The target is a RimI-like ribosomal protein S18 acetylase from Ruminiclostridium.

Target sequence: MLDINIEDDTLYIKSINKNSIGNIYSIYRNTYDFSFATGIFDLINYDQFSHQLSKFITRQEAFFLDICFKASGEAIGFVKGSIIQDEKIGWINSLAINKLYQRNGYGQKVMELLEKYLEQHFNITRNYLSVHKNNSAGIKFWSTCGYEECFNLSDICPDKSNQLIRFMYKDCSLI

Starting minibinder: MKRRVTDVYGDTYVLEVTDEPQQYAVFARLRDSDGKTYVVPAVLIVDPDGRLRLSPSDPRDIDPSNIVEVEIIKLF

Co-folded model of the target and the binder:
């Protein structure tokens, strides 16, 4: 897993540690509010969560970042993803902000900081993500962050009417 | 029931086969008839009979009639 540490005047965004696990697990259990962000639609126990986390953190070029207020140290969410360094592309697996702090611009700020960091430190020129087709709030959020929907190559897969996943992308450098 | 997929790095993934098609986000490498390659996001679909299908997406205009080879680079 990549070791990433980002901050501005308000937030720390840093690689998870043992103290992060409790808050992240609480988000993963909250299927009512976070199933689209986590991809977990049924209640998950700690052993299931820990197994998924262990598989993720062993991947090279993966990141799992805790999002905290600098002043209080309060954890307000997380962002996780990976890079394919040879292709100069990033993948955003999920972004979750606690409901109390949503609609305050924190998600957008986190993505701006992360995208800049990935460009500067790993030469990532494009980021991709997937979003569930029924997650209209998520699609709107990512569009606000400057992401655009990808084209489907329909001639390769004619049964696209059953796809639940939509892809979006953003170019991070226009040099 | 389960289905195994191996990526270009030799890593294996165990995918669920259920009564409903299962969908996974992947990156795929496409190669056209001229030998040009593209790395694109795609949906990997696991059908109830265990068959695999790939639905690539890309903002670039790729002529799909020219694609002759598809490889899975990474499964997320």
């Amino acid at each position: 897993m990549l070791d990433i540490n980002i901050e501005d005047d308000t937030l720390y965004i840093k690689s998870i540690n043992k103290n992060s696990i409790g808050n992240i697990y609480s988000i993963y259990r909250n299927t009512y509010d976070f199933s689209f962000a986590t991809g977990i639609f049924d209640l998950i126990n700690y052993d299931q969560f820990s197994h998924q986390l262990s598989k993720f953190i062993t991947r090279q070029e993966a990141f799992f970042l805790d999002i905290c207020f600098k002043a209080s140290g309060e954890a307000i969410g997380f962002v996780k993803g990976s890079i394919i360094q040879d292709e100069k592309i990033g993948w955003i697996n999920s972004l979750a902000i606690n409901k109390l702090y949503q609609r305050n611009g924190y998600g957008q700020k986190v993505m701006e900081l992360l995208e800049k960091y990935l460009e500067q430190h790993f030469n990532i020129t494009r980021n991709y993500l997937s979003v569930h087709k029924n997650n209209s709030a998520g699609i709107k959020f990512w569009s606000t962050c400057g992401y655009e929907e990808c084209f489907n190559l329909s001639d390769i897969c004619p049964d696209k009417s059953n796809q639940l996943i939509r892809f979006m992308y953003k170019d991070c450098s226009l040099i | 029931m389960k289905r195994r997929v191996t990526d270009v790095y030799g890593d294996t993934y165990v995918l669920e086969v259920t009564d409903e098609p299962q969908q996974y986000a992947v990156f795929a490498r496409l190669r056209d008839s001229d030998g040009k390659t593209y790395v694109v996001p795609a949906v990997l679909i696991v059908d109830p009979d265990g068959r695999l299908r790939l639905s690539p997406s890309d903002p670039r205009d790729i002529d799909p009639s020219n694609i002759v080879e598809v490889e899975i680079i990474k499964l997320f």

Every structure and binding effect described here is a prediction, and none has been measured.

Engineered together into the starting design, the Q23→I and R53→H mutations are predicted to leave binding about where it is. On the binder's third strand, Q23 hydrogen-bonds to the backbone of target N162 and L164. An isoleucine side chain cannot make such bonds, and I23 finds no lasting contact. On the fifth strand, R53 gives up a salt bridge with target D159, and the histidine rests against target C157 instead. Losing these polar contacts costs little overall, which suggests that they are not essential. With nothing gained, the starting sequence remains the working design.

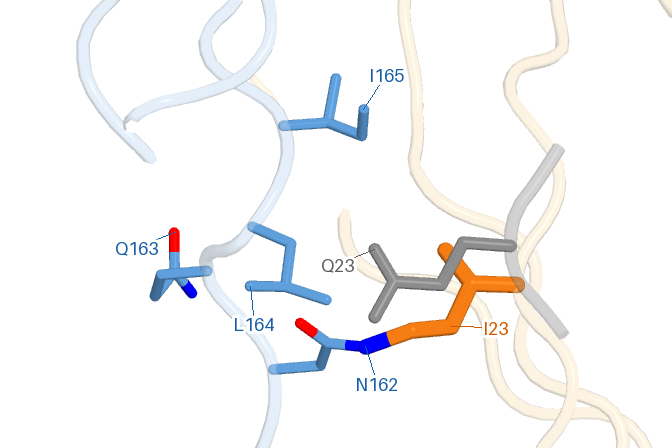
The Q23→I mutation beside target N162, Q163, L164 and I165, with the old side chain in gray, the new one in orange and target residues in blue. Throughout, dashed lines are the polar contacts of just the one model drawn; some don't hold up in repeat predictions, and the text doesn't count them.

Following D58→S, the target is expected to be bound more tightly. This loop position keeps its backbone hydrogen bond to target F151, and the serine also settles against target L153. Nearby, binder P59 gains contact with target Y128, and binder R60 no longer sits close to the like charge of target R126, although binder S57 loses its hydrogen bond to F151. A smaller, uncharged residue may let the whole loop seat more comfortably. D58→S joins the working design.

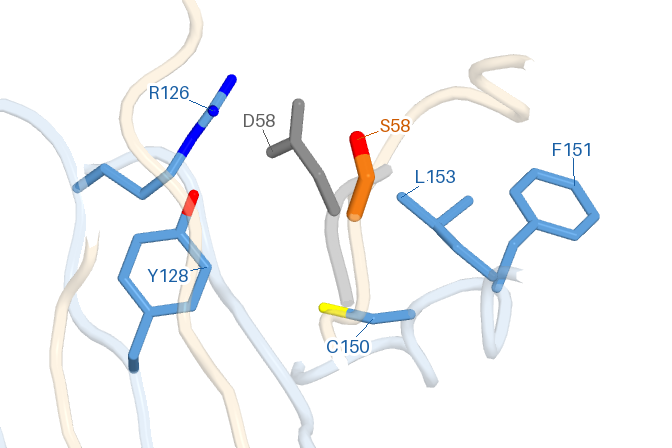
The D58→S mutation with target R126, Y128, C150, F151 and L153.

In the next variant, R53→Y and S55→D together raise predicted binding. Both lie on the fifth strand. The tyrosine keeps the contact that the arginine now has with target C157 and also reaches target K160, a lysine that may prefer a neutral ring to another positive charge. At position 55, the serine's hydrogen bond to target Q163 gives way to one between the aspartate and target N152, with Q163 still in contact. This variant alone cannot tell us which mutation matters more, and both are carried forward.

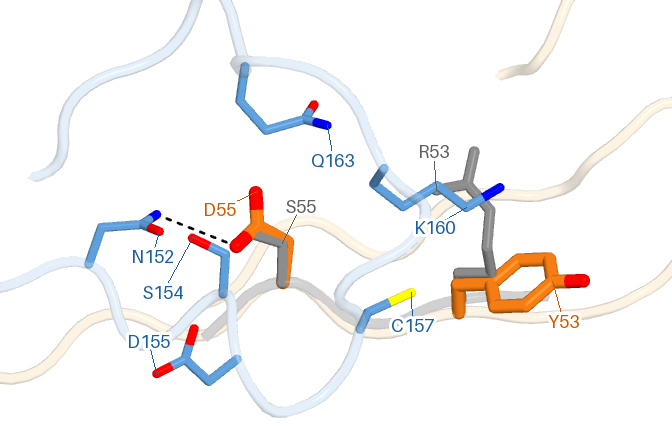
The S55→D and R53→Y mutations with target N152, S154, D155, C157, K160 and Q163.

Introduced into the working design, Q23→E loosens binding in the model. By this stage the glutamine only grazes target Q163, and the glutamate is similarly tentative near target N162 and I165. Such faint contacts do not explain the loss. Since an uncharged isoleucine is tolerated here in the earlier pair of mutations, the trouble may be a negative charge with no partner. Q23 stays.

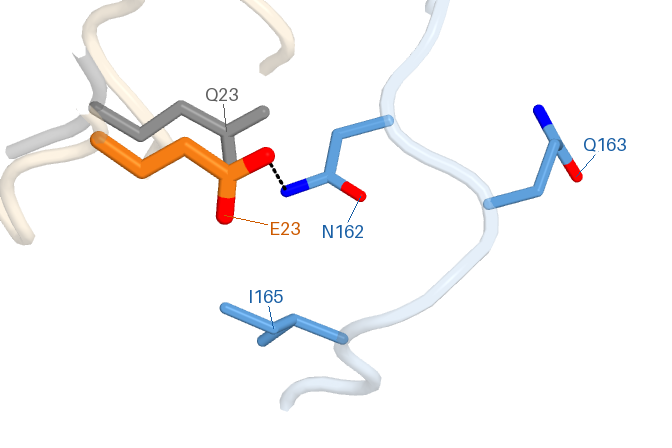
The Q23→E mutation near target N162, Q163 and I165.

After P59→V, the target is predicted to be bound far more weakly. In the binder's loop, the proline nestles among target R126, Y128, C150 and Y169, whereas valine reaches only R126 and Y169. Binder S57 and D61 also lose their respective contacts with target F167 and F151, though binder R60 picks up F151. Proline rings sit well against aromatic side chains and restrict the backbone, so valine probably sacrifices both fit and loop shape. The working design keeps its proline.

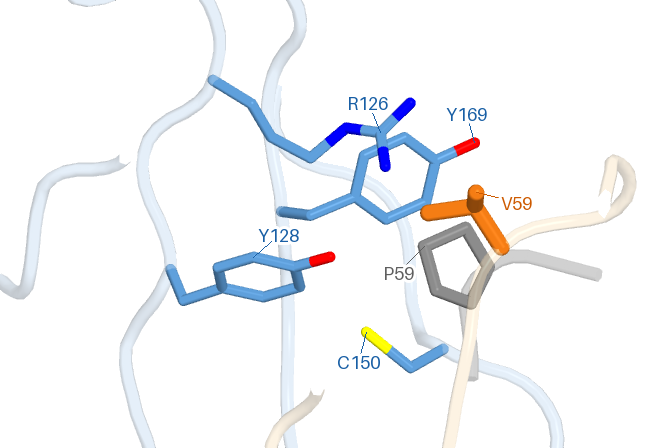
The P59→V mutation among target R126, Y128, C150 and Y169.

Here P56→T lowers computed binding sharply. P56, on the fifth strand, lies against target L153 and shares a backbone-to-backbone hydrogen bond with it. Threonine loses that bond and merely brushes target N152, L153 and S154, while binder P59 slips away from target C150. The likely lesson is that a side chain can matter for a backbone interaction, with the rigid proline holding the chain where the bond can form. The mutation is dropped.

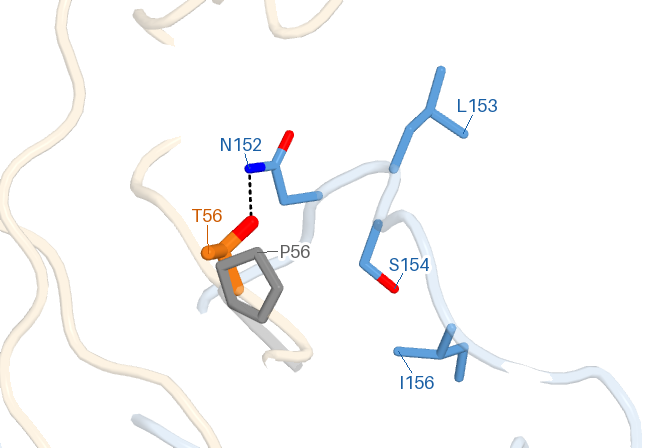
The P56→T mutation alongside target N152, L153, S154 and I156.

Built into the working design, K74→E weakens predicted binding. On the sixth strand, the lysine leans on target I84. Glutamate trades that contact for a salt bridge with target R59, and binder I73 and F76 lose hold of I84 as well. Gains elsewhere, including renewed hydrogen bonds from binder Q23, do not make up the difference. An exposed salt bridge may be worth less than the nonpolar contact it displaces, and the nearby target E61 may also disfavor another acid. K74 is retained.

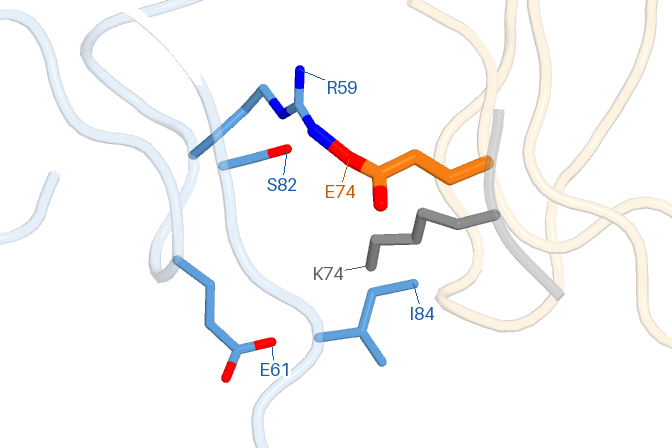
The K74→E mutation with target R59, E61, S82 and I84.

Following F27→L, the model has the target bound better than by the working design. This third-strand residue faces a hydrophobic patch made of target I84, I89, W91 and Y128, and leucine touches all the same residues as phenylalanine. The differences appear around it. The backbone of binder V39 gains a hydrogen bond to target Y128, binder P41 reaches target W91, and binder A25 shifts from W91 to target F167. The smaller side chain plausibly lets the binder's sheet settle while still covering the patch. F27→L is adopted.

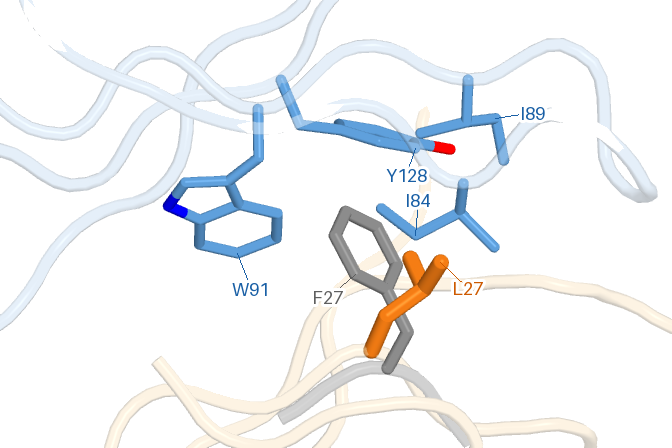
The F27→L mutation facing target I84, I89, W91 and Y128.

Tried on this updated design, P59→V lowers predicted binding. As before, valine keeps target R126 and Y169 but loses Y128 and C150, and the new hydrogen bond from binder V39 to Y128 goes too. A loss in both backgrounds strengthens the case that this site prefers proline, which stays in place.

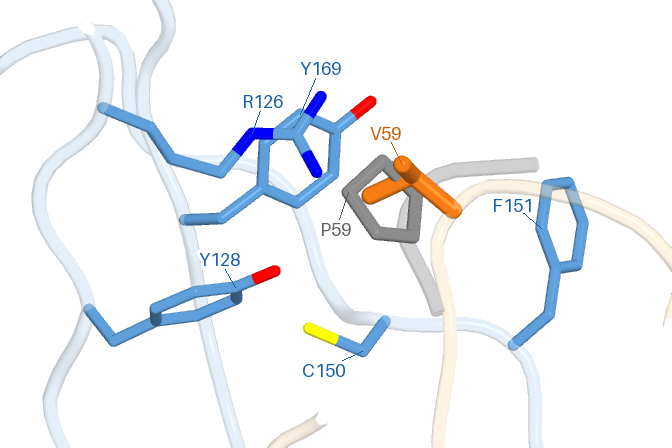
The P59→V mutation with target R126, Y128, C150, F151 and Y169.

Engineered into the working design, P64→G preserves modelled binding. This loop proline touches target L153, while glycine only skims target I156. Other contacts shuffle: binder Q23 gains a hydrogen bond to the backbone of target L164, and binder V39 loses its bond to target Y128. Unlike P56 and P59, this proline seems dispensable, perhaps because other binder residues also cover L153. The variant offers no advantage and is set aside.

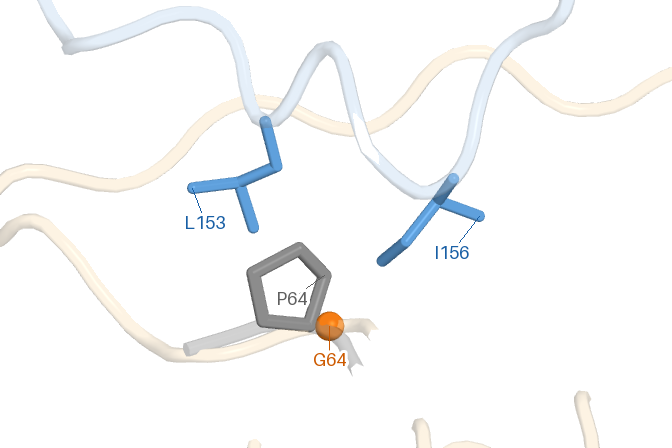
The P64→G mutation near target L153 and I156.

With P41→I, the target is expected to be held less well. On the fourth strand, either residue contacts target W91, Y128 and F167. Around the isoleucine, however, binder L27 loses target Y128, and binder V39 loses both its hydrogen bond to Y128 and its contact with target I89. Some new contacts form elsewhere, but the bulkier, branched side chain may nudge its neighbors out of their best positions. P41 remains.

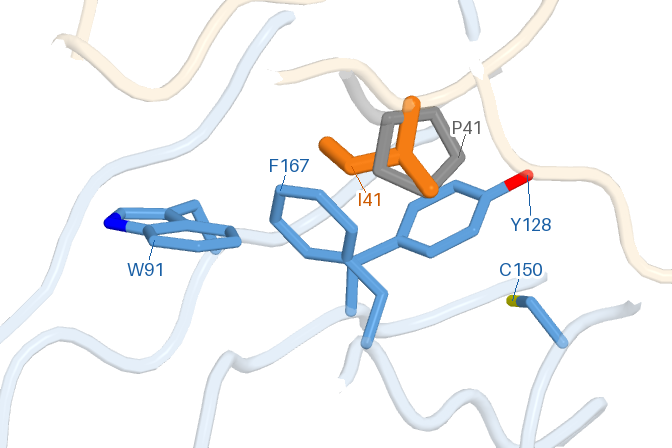
The P41→I mutation with target W91, Y128, C150 and F167.

Here L75→D reduces computed binding. The leucine, on the sixth strand, has no consistent contact with the target, and the aspartate hardly reaches target R59. Even so, binder I73 loses target E87, binder F76 loses target I84, and binder L27 loses target I89. Aspartate is poorly suited to β-strands, so it may unsettle the structure that presents these residues. The working design keeps L75.

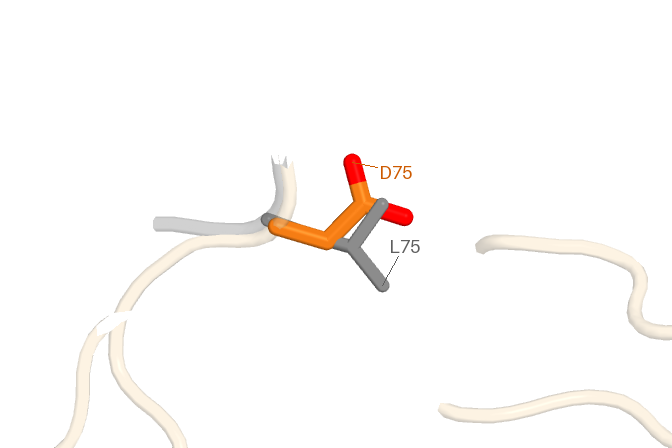
The L75→D mutation, with no target residue close enough to be drawn.

Added together to the working design, P64→L and K74→R tighten predicted binding. The loop leucine lies against target L153, as the proline does. At position 74, the lysine by now makes only glancing contact with target R59 and I84, whereas arginine forms a salt bridge with target E61, despite sitting near the positive R59. Binder Q23 also regains a hydrogen bond to target L164, while binder V39 loses its bond to target Y128. The salt bridge is an appealing explanation, but neither mutation is tested alone, so the credit belongs to the pair. Both are kept.

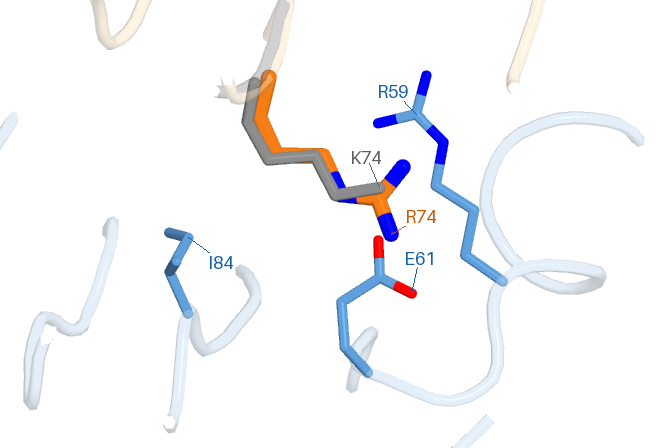
The K74→R mutation with target R59, E61 and I84.

Following F76→L, the target is predicted to be bound much less well. The phenylalanine at the binder's C-terminus spans target I84 and W91, and leucine keeps only W91. The same substitution helps at position 27, but there leucine still reaches every partner. At this position the breadth of the aromatic ring appears to be needed, and F76 stays.

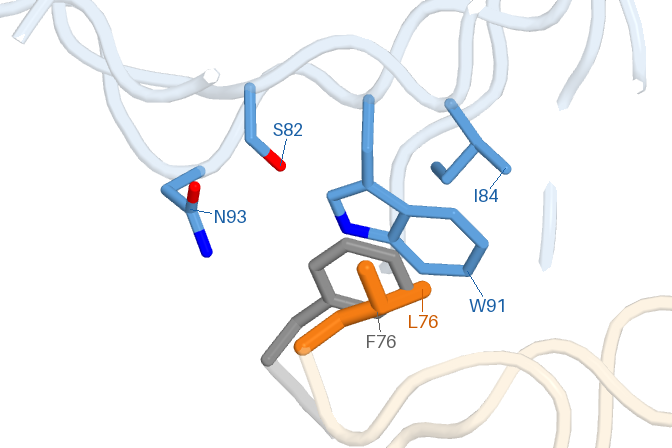
The F76→L mutation with target S82, I84, W91 and N93.

Here Y53→R, which restores the starting residue, keeps predicted binding steady. In the current design the tyrosine has no stable contact with the target, and the arginine only just reaches target P158. Position 53 therefore seems to contribute little. That hints that S55→D accounts for the earlier joint gain, although the surrounding sequence has changed since then. The working design keeps Y53.

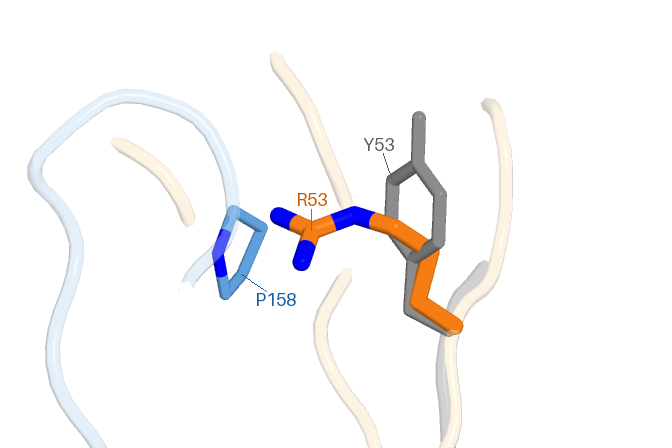
The Y53→R mutation near target P158.

The best design overall carries F27→L, R53→Y, S55→D, D58→S, P64→L and K74→R. It is predicted to bind far better than the starting design, and its interface is modelled with confidence.

Final sequence: MKRRVTDVYGDTYVLEVTDEPQQYAVLARLRDSDGKTYVVPAVLIVDPDGRLYLDPSSPRDIDLSNIVEVEIIRLF

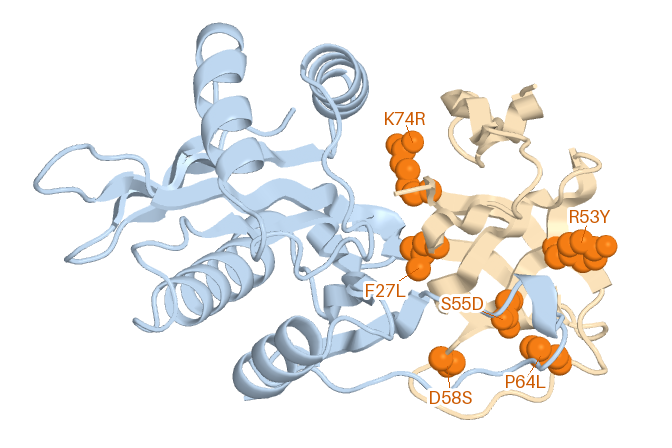
The whole final complex, with the target in pale blue, the binder in pale orange and the side chains that differ from the start as orange spheres.

Against this target, the predictions favor a binder that covers the hydrophobic surface of target I84, I89, W91, Y128 and F167 with side chains of the appropriate size. On the binder, that means leucine over phenylalanine at 27, a compact proline over isoleucine at 41, and an aromatic ring at 76 to span I84 and W91. They also favor close pairing with the backbone of target F151 and L153. Binder P56 and a small, neutral S58 supply those hydrogen bonds, while P59 fits among target R126, Y128, C150 and Y169.

Around that core, the favored binder has an aspartate at 55 that hydrogen-bonds to target N152, an arginine at 74 that pairs with target E61, and a leucine at 64 against target L153, though each arrives as part of a double mutation. Binder positions 53 and 64 look the most tolerant of change. The predictions argue against acidic residues at binder positions 23, 74 and 75, even where a new salt bridge forms, and the steepest predicted losses come from replacing binder P56, P59 or F76.